Researcher: Which surface of the target, an ASCH domain-containing protein, does this nanobody cover?

Target sequence: MEKKVLTLTVSKEWFDMIVSGEKNEEYRVIKDFWMSRLLLIKDEKFKDFDKYDKLHIGKTFEMLIDINAIKEKLNNGTMKFVPFTHVLFKNGYYDDSPKVEKEIESITIGKPKEGLCPGKWLDHEFFIIKFK

Starting nanobody: QVQLVETGGGSVQAGDSLTLSCAASERISSLKYIGWYRQVPGKEREPVAALLVRYDLTYYADSVEGRFTISRDNAKNTMYLRMSSLKPEDTAVYYCAANERGSSSDDFKYWGQGTQVTVSS

Predicted starting complex, target first:
Amino acid sequence: MEKKVLTLTVSKEWFDMIVSGEKNEEYRVIKDFWMSRLLLIKDEKFKDFDKYDKLHIGKTFEMLIDINAIKEKLNNGTMKFVPFTHVLFKNGYYDDSPKVEKEIESITIGKPKEGLCPGKWLDHEFFIIKFK
Amino acid sequence: QVQLVETGGGSVQAGDSLTLSCAASERISSLKYIGWYRQVPGKEREPVAALLVRYDLTYYADSVEGRFTISRDNAKNTMYLRMSSLKPEDTAVYYCAANERGSSSDDFKYWGQGTQVTVSS
């Protein structure tokens, strides 16, 4: 399987917990930027060739995406996740910022775990990057 | 030029349902986005729902999530807003909006004339 790395920036608190092994999942909002980064969609032009393209969403609608529609498309094969194999966590935006790389176990949609994100978000759905 | 004409507005009671229609002069498949906005007199026009046509992806404002559904019928060249569990605060003029494929602008370019929705308690 060819290595494909997803780079994520996290705050120091979460970074330290990832390094210690206390945190084995990371969350990203289901909005246009992360949808474009994490999802592929079947091109209608090439339905018979099983080809997937990157999403190109140029407009922020200032509205909520219909997450159930995304789940349905993932379930029926119209969408799939980009096949990232590893996640590189950085504490900062510089080339020399502290970093740690983990092997990805799965990327899914679901609710976060208590203690691994702020409590006000526990009833909300996110992209979940689970790692070893 | 895309012409958009809304129909289906009216007066209803809280809890009722109402479906708005928007006829387009171009094929829906040739559009980039379609959407619904609403405006209360004296306030800014606000987003209600949108559909990214190429991917059939739908978006809703917080205030209408779970109650409103945007959809389209390509054969009839018409988009819809099905509104259920209506509340007095949904009272507004509703506008359909669109932008064409290949447009360099991401803003909604074409707008209908609007249709009034009034919800009494």

Modeller: Mostly a loop from K54 to D66, with hydrophobic side chains at L55, I57, F61, M63, L64 and I65, plus nearby helix and strand residues. The binder's CDR2 and adjoining framework lie along it, while CDR1 and CDR3 meet target K59 and F61. Numbering is sequential along each chain, with no antibody scheme. All structures and binding outcomes here are computed rather than measured.

Researcher: With binder substitutions A50→F and Y55→V, is affinity gained or lost?

Modeller: Predicted affinity falls sharply. In the starting CDR2, A50 rests against target F61, while Y55 contacts target I41 and L55 and hydrogen-bonds to the H56 backbone. The variant has no reliable pose, so crowding at 50 and lost reach at 55 are only inferences.

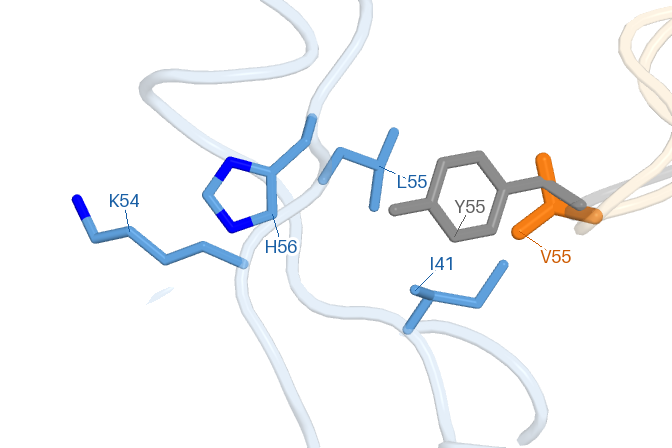
Y55→V laid onto the earlier pose, with the old side chain gray, the new one orange and target I41, L55 and H56 blue. In every panel, a dashed line is a polar contact in that particular model; the discussion ignores those that don't recur across predictions.

Researcher: Do Y55→H and F108→Q help or harm the starting design?

Modeller: They harm predicted binding badly. F108, in CDR3, lies against target K59 and F61. The new contacts are uncertain, but polar glutamine may cover that patch poorly, and histidine may fall short of tyrosine's hydrogen bond.

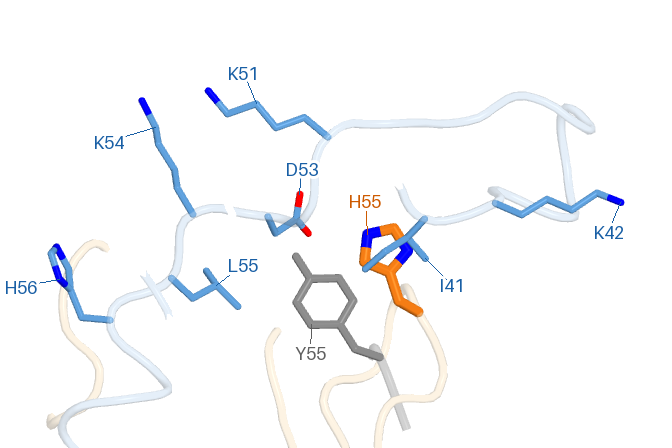
Y55→H near target I41, L55 and H56.

Researcher: Does Y55→H with Y59→W favour binding?

Modeller: It strongly disfavours modelled binding. Y59, in CDR2, hydrogen-bonds to target D32 and nestles among F61, M63, L64 and I65. Tryptophan is bulkier and lacks the hydroxyl, but the variant cannot be placed reliably, and either substitution could be responsible.

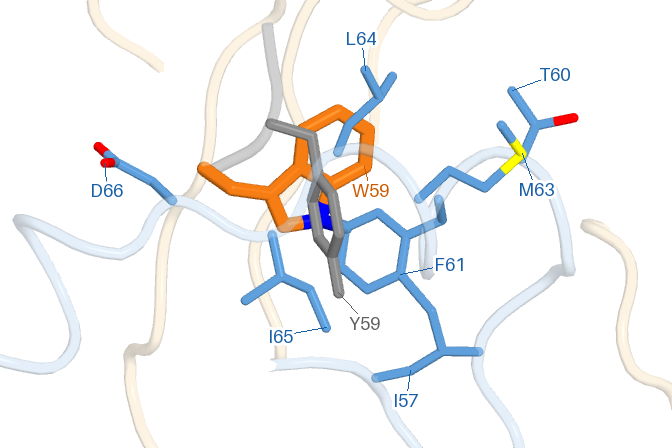
Y59→W near target F61, M63, L64 and I65.

Researcher: Do Y55→L and Y59→N improve binding?

Modeller: No, predicted binding is far worse. The rings that met target I41 and F61 are gone, along with their hydroxyls. No dependable pose emerges; plausibly neither shorter side chain combines broad packing with a distant hydrogen bond.

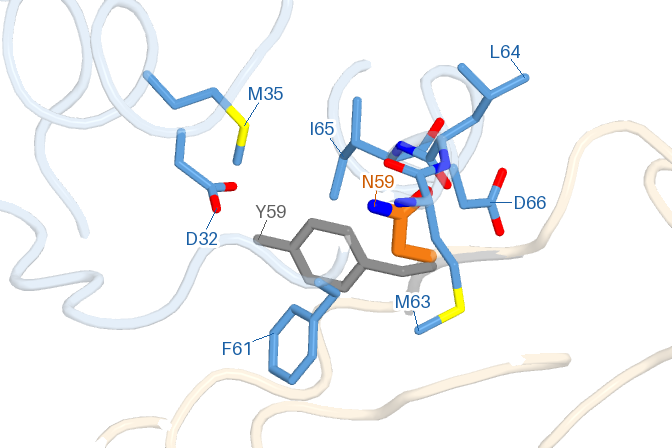
Y59→N laid onto the earlier pose, near target D32, F61 and I65.

Researcher: Should I expect a boost from Y55→D and D107→Y?

Modeller: No, expect a steep decline. D107, in CDR3, forms a salt bridge with target K59, which tyrosine cannot replace. Aspartate at 55 would bring charge beside hydrophobic target I41 and L55. Either could be costly, though the variant's placement is unresolved.

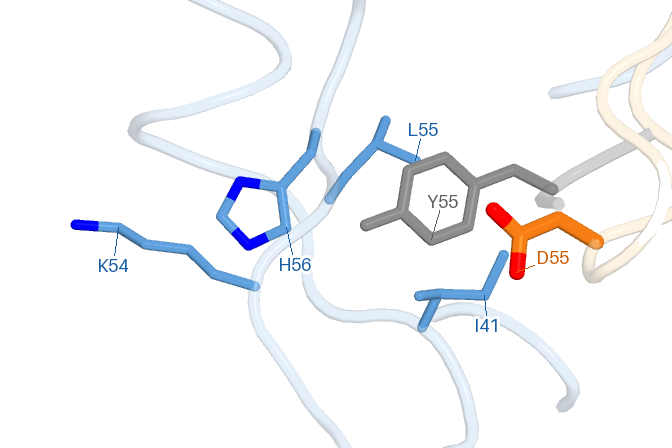
Y55→D near target I41, L55 and H56.

Researcher: Does the variant with R54→T and Y59→W gain or lose affinity?

Modeller: It loses heavily in the prediction. R54, in CDR2, has no lasting target contact here, so suspicion falls on disturbing Y59's fit against target D32 and F61. Without a trustworthy pose or a lone substitution, that remains a guess.

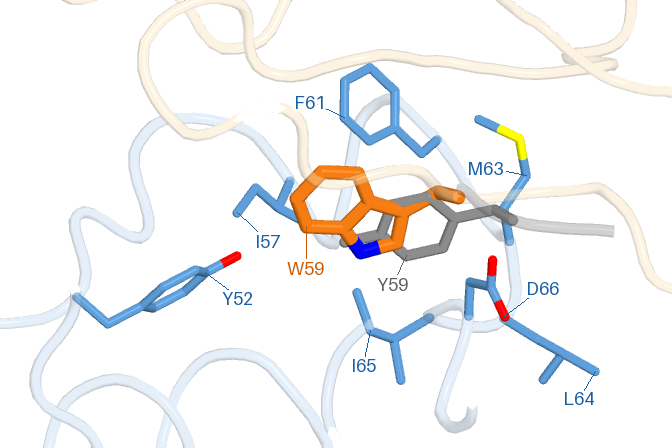
Y59→W near target I57, F61 and M63.

Researcher: How does affinity with L57→V and D107→I compare with the best design so far?

Modeller: It is predicted to be far lower, so the starting design stays. L57, in CDR2, touches target K73 and M79. Shorter valine may not reach them, and isoleucine cannot form the salt bridge to target K59. Where this variant sits is unclear.

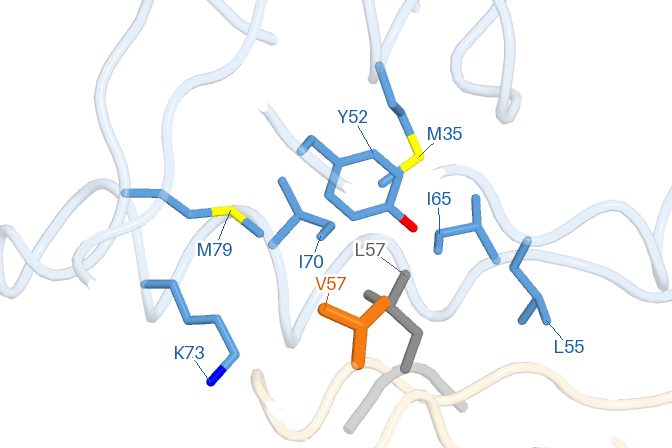
L57→V near target I70, K73 and M79.

Researcher: Plainly, do Y33→L and L57→E help or harm?

Modeller: They do great harm to computed binding. Y33, in CDR1, loses the ring that lay against target K59 and F61, and glutamate puts charge where leucine met target M79. Both may spoil packing, but there is no credible pose to check.

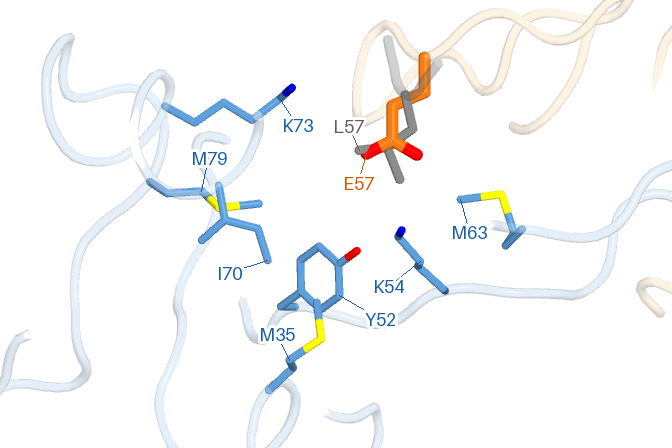
L57→E near target I70, K73 and M79.

Researcher: Do Y33→F and L52→I favour or disfavour binding?

Modeller: They favour predicted binding, and both carry forward. F33 keeps the contacts with target K59 and F61, suggesting the hydroxyl is dispensable. In CDR2, I52 retains leucine's contact with target I57 and adds F61. Branching nearer the backbone may suit this hydrophobic patch, though the trial does not separate the substitutions.

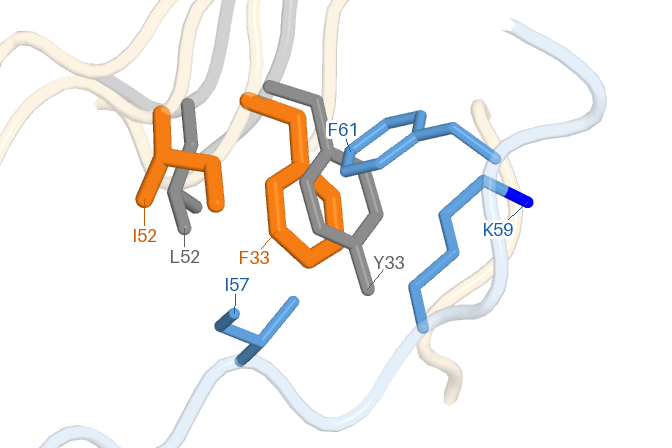
Y33→F and L52→I near target I57, K59 and F61.

Researcher: Do I52→S and Y59→N improve on that design?

Modeller: No, modelled binding becomes much worse. Small, polar serine probably gives up packing against target I57 and F61, while asparagine lacks the ring that lay along target M63 to I65. No convincing bound arrangement is found.

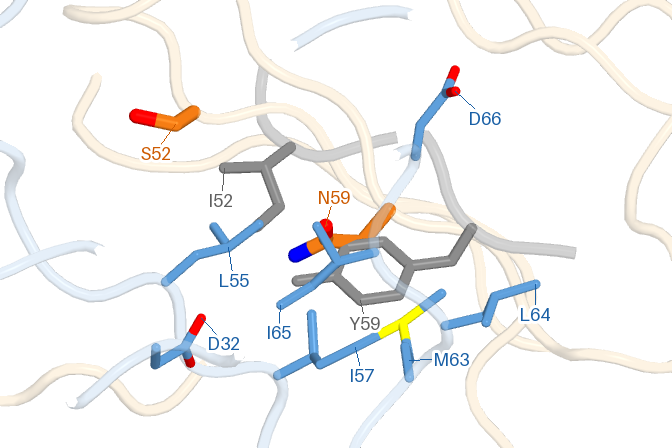
Y59→N and I52→S near target D32, I57 and M63.

Researcher: Should I expect I52→V and F108→Y to boost binding?

Modeller: Yes, a boost is predicted, making this the best design so far. V52 keeps target F61 but releases I57, and Y108 keeps target K59 but releases F61. Elsewhere, binder F33, L57 and E65 gain contacts with target I57, L55 and L64 respectively, while binder A50 loses target M63. The changed residues' own contacts do not explain the gain; their neighbours may settle better.

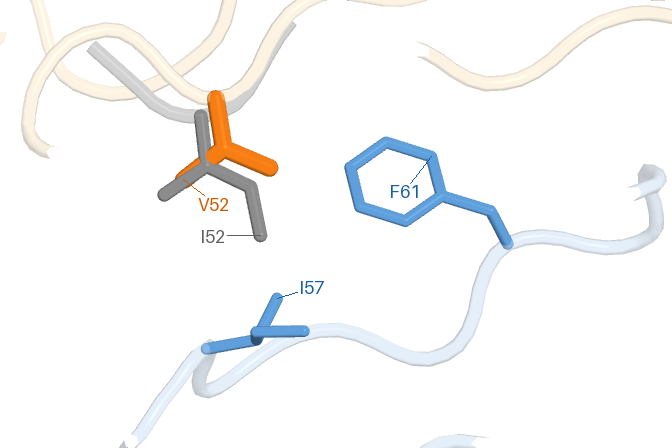
I52→V near target I57 and F61.

Researcher: Is affinity gained or lost on adding Y55→D and R101→Y?

Modeller: Much is lost in the prediction. Y55 now lies against target I41, L55, H56 and I57, and R101, in CDR3, forms a salt bridge with target E44. The variant's pose is uncertain, but it presumably sacrifices both ring packing and charge pairing.

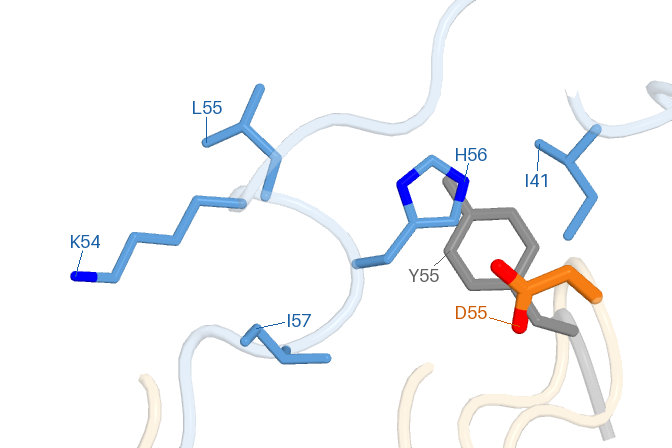
Y55→D near target I41, L55, H56 and I57.

Researcher: Against the best design so far, do R54→L and Y59→R raise or lower affinity?

Modeller: They lower predicted affinity greatly. In that design R54 forms a salt bridge with target D43 and touches E44; leucine merely rests against D43 and H56. R59 makes a salt bridge with target D32 and hydrogen bonds to Y52 and the T60 backbone, but leaves F61 and L64. Binder F33 and A50 also lose target F61, so the new polar contacts apparently cannot repay the losses.

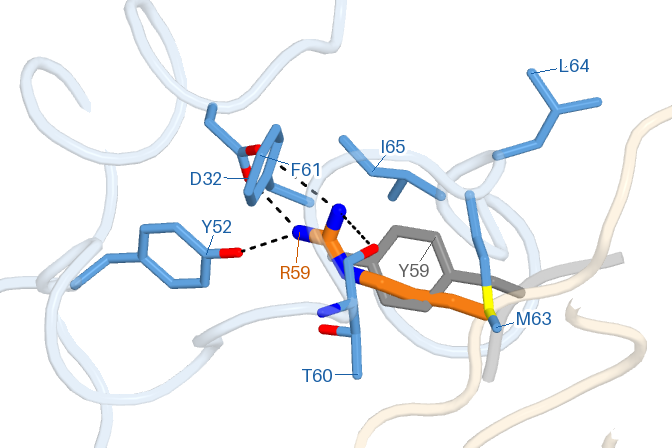
Y59→R near target D32, Y52, T60 and F61.

Researcher: Do D56→K and D107→T help or harm?

Modeller: They harm modelled binding severely. Position 56, in CDR2, only grazes target K73 before and after. D107 by now just brushes target K59, and threonine brushes G58. Those faint contacts explain little, but the binder shifts: V52 leaves target F61, and Y55 loses its hydrogen bond to target H56. The more positive charge might contribute.

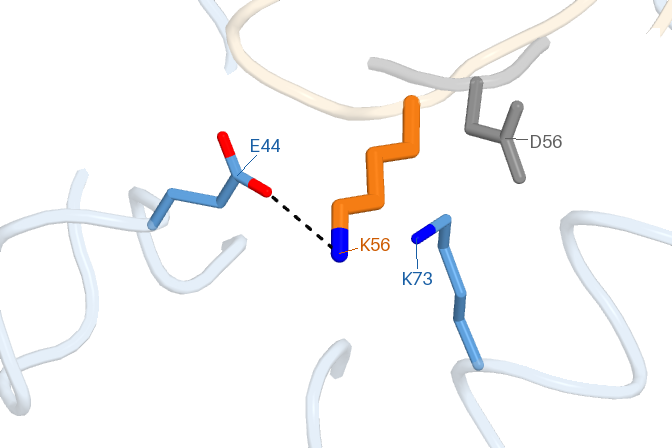
D56→K near target E44 and K73.

Researcher: Is binding favoured by Y55→L with R101→P?

Modeller: It is predicted to be strongly disfavoured. Leucine keeps target I41 and the backbone hydrogen bond to K73, but loses target L55, H56 and I57. Proline drops the salt bridge to target E44 and makes no stable contact. Either loss could matter.

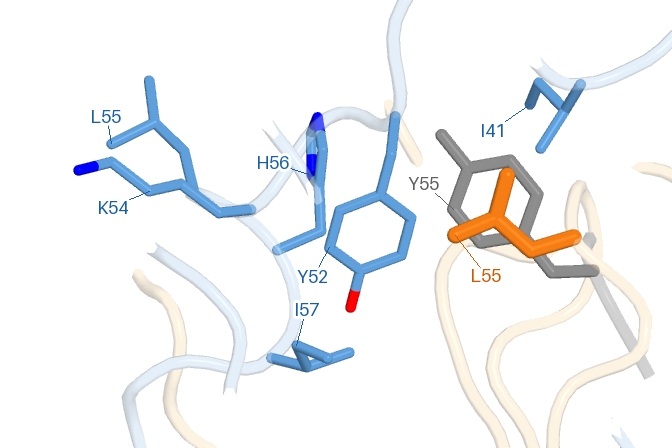
Y55→L near target I41, L55, H56 and I57.

Researcher: Do D56→N and Y59→L improve binding?

Modeller: No, computed binding is far weaker. The binder moves, and N56 meets target E44. L59 keeps target F61 and L64 but loses M63, I65 and the D32 hydrogen bond, suggesting that hydrophobicity alone is not enough there.

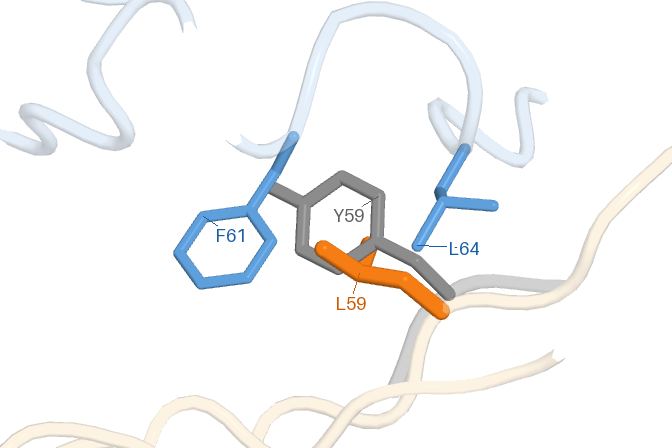
Y59→L near target F61 and L64, with the old binder laid onto the new pose.

Researcher: Should I expect a boost from L57→G and T58→P?

Modeller: No, expect a large decline. Glycine removes the side chain touching target L55, K73 and M79. T58, in CDR2, hydrogen-bonds to target D66 through both backbone and side chain, and proline has neither an amide hydrogen nor a hydroxyl. That could loosen this stretch, although no reliable pose shows it.

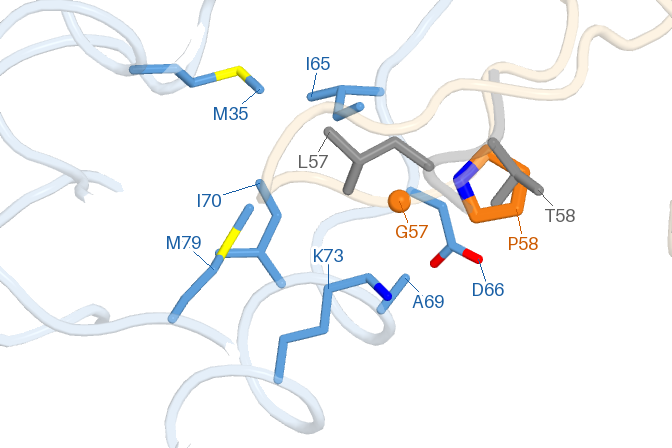
L57→G and T58→P laid onto the earlier pose, near target D66, K73 and M79.

Researcher: Which design is best overall?

Modeller: The predictions favour the one carrying Y33→F, L52→V and F108→Y relative to the start.

Final sequence: QVQLVETGGGSVQAGDSLTLSCAASERISSLKFIGWYRQVPGKEREPVAALVVRYDLTYYADSVEGRFTISRDNAKNTMYLRMSSLKPEDTAVYYCAANERGSSSDDYKYWGQGTQVTVSS

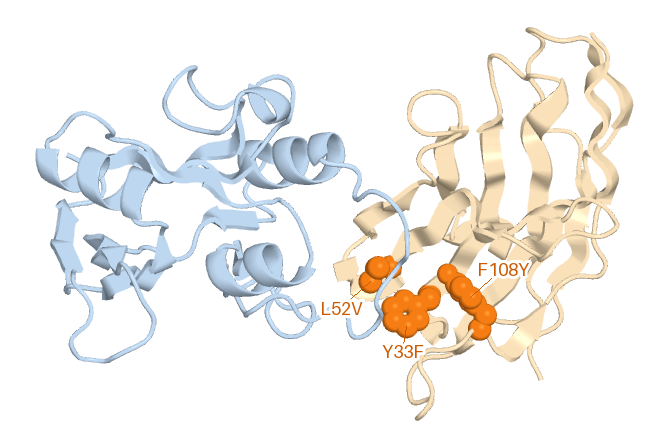
The final complex, with the target pale blue, the binder pale orange and side chains that differ from the start as orange spheres.

Researcher: What does this target want from a binder?

Modeller: The predictions favour close hydrophobic packing around target F61, edged by hydrogen bonds. CDR2 carries much of it: tyrosine at 55 for target I41 and H56, leucine at 57 for target K73 and M79, threonine at 58 for target D66, and tyrosine at 59 for target D32 and the hydrophobic loop. The backbone of framework Y60 pairs with that of target L64.

Around this core, the favoured binder has aromatic rings at 33 and 108, a small alanine at 50, a compact branched hydrophobe at 52, and arginines at 54 and 101 facing target D43 and E44.

The predictions argue against replacing Y55 or Y59, shortening or charging L57, or removing both aspartates at 56 and 107. Substitutions always come in pairs here, so each positional preference is an inference, but the modelled gains come from conservative changes around an intact core.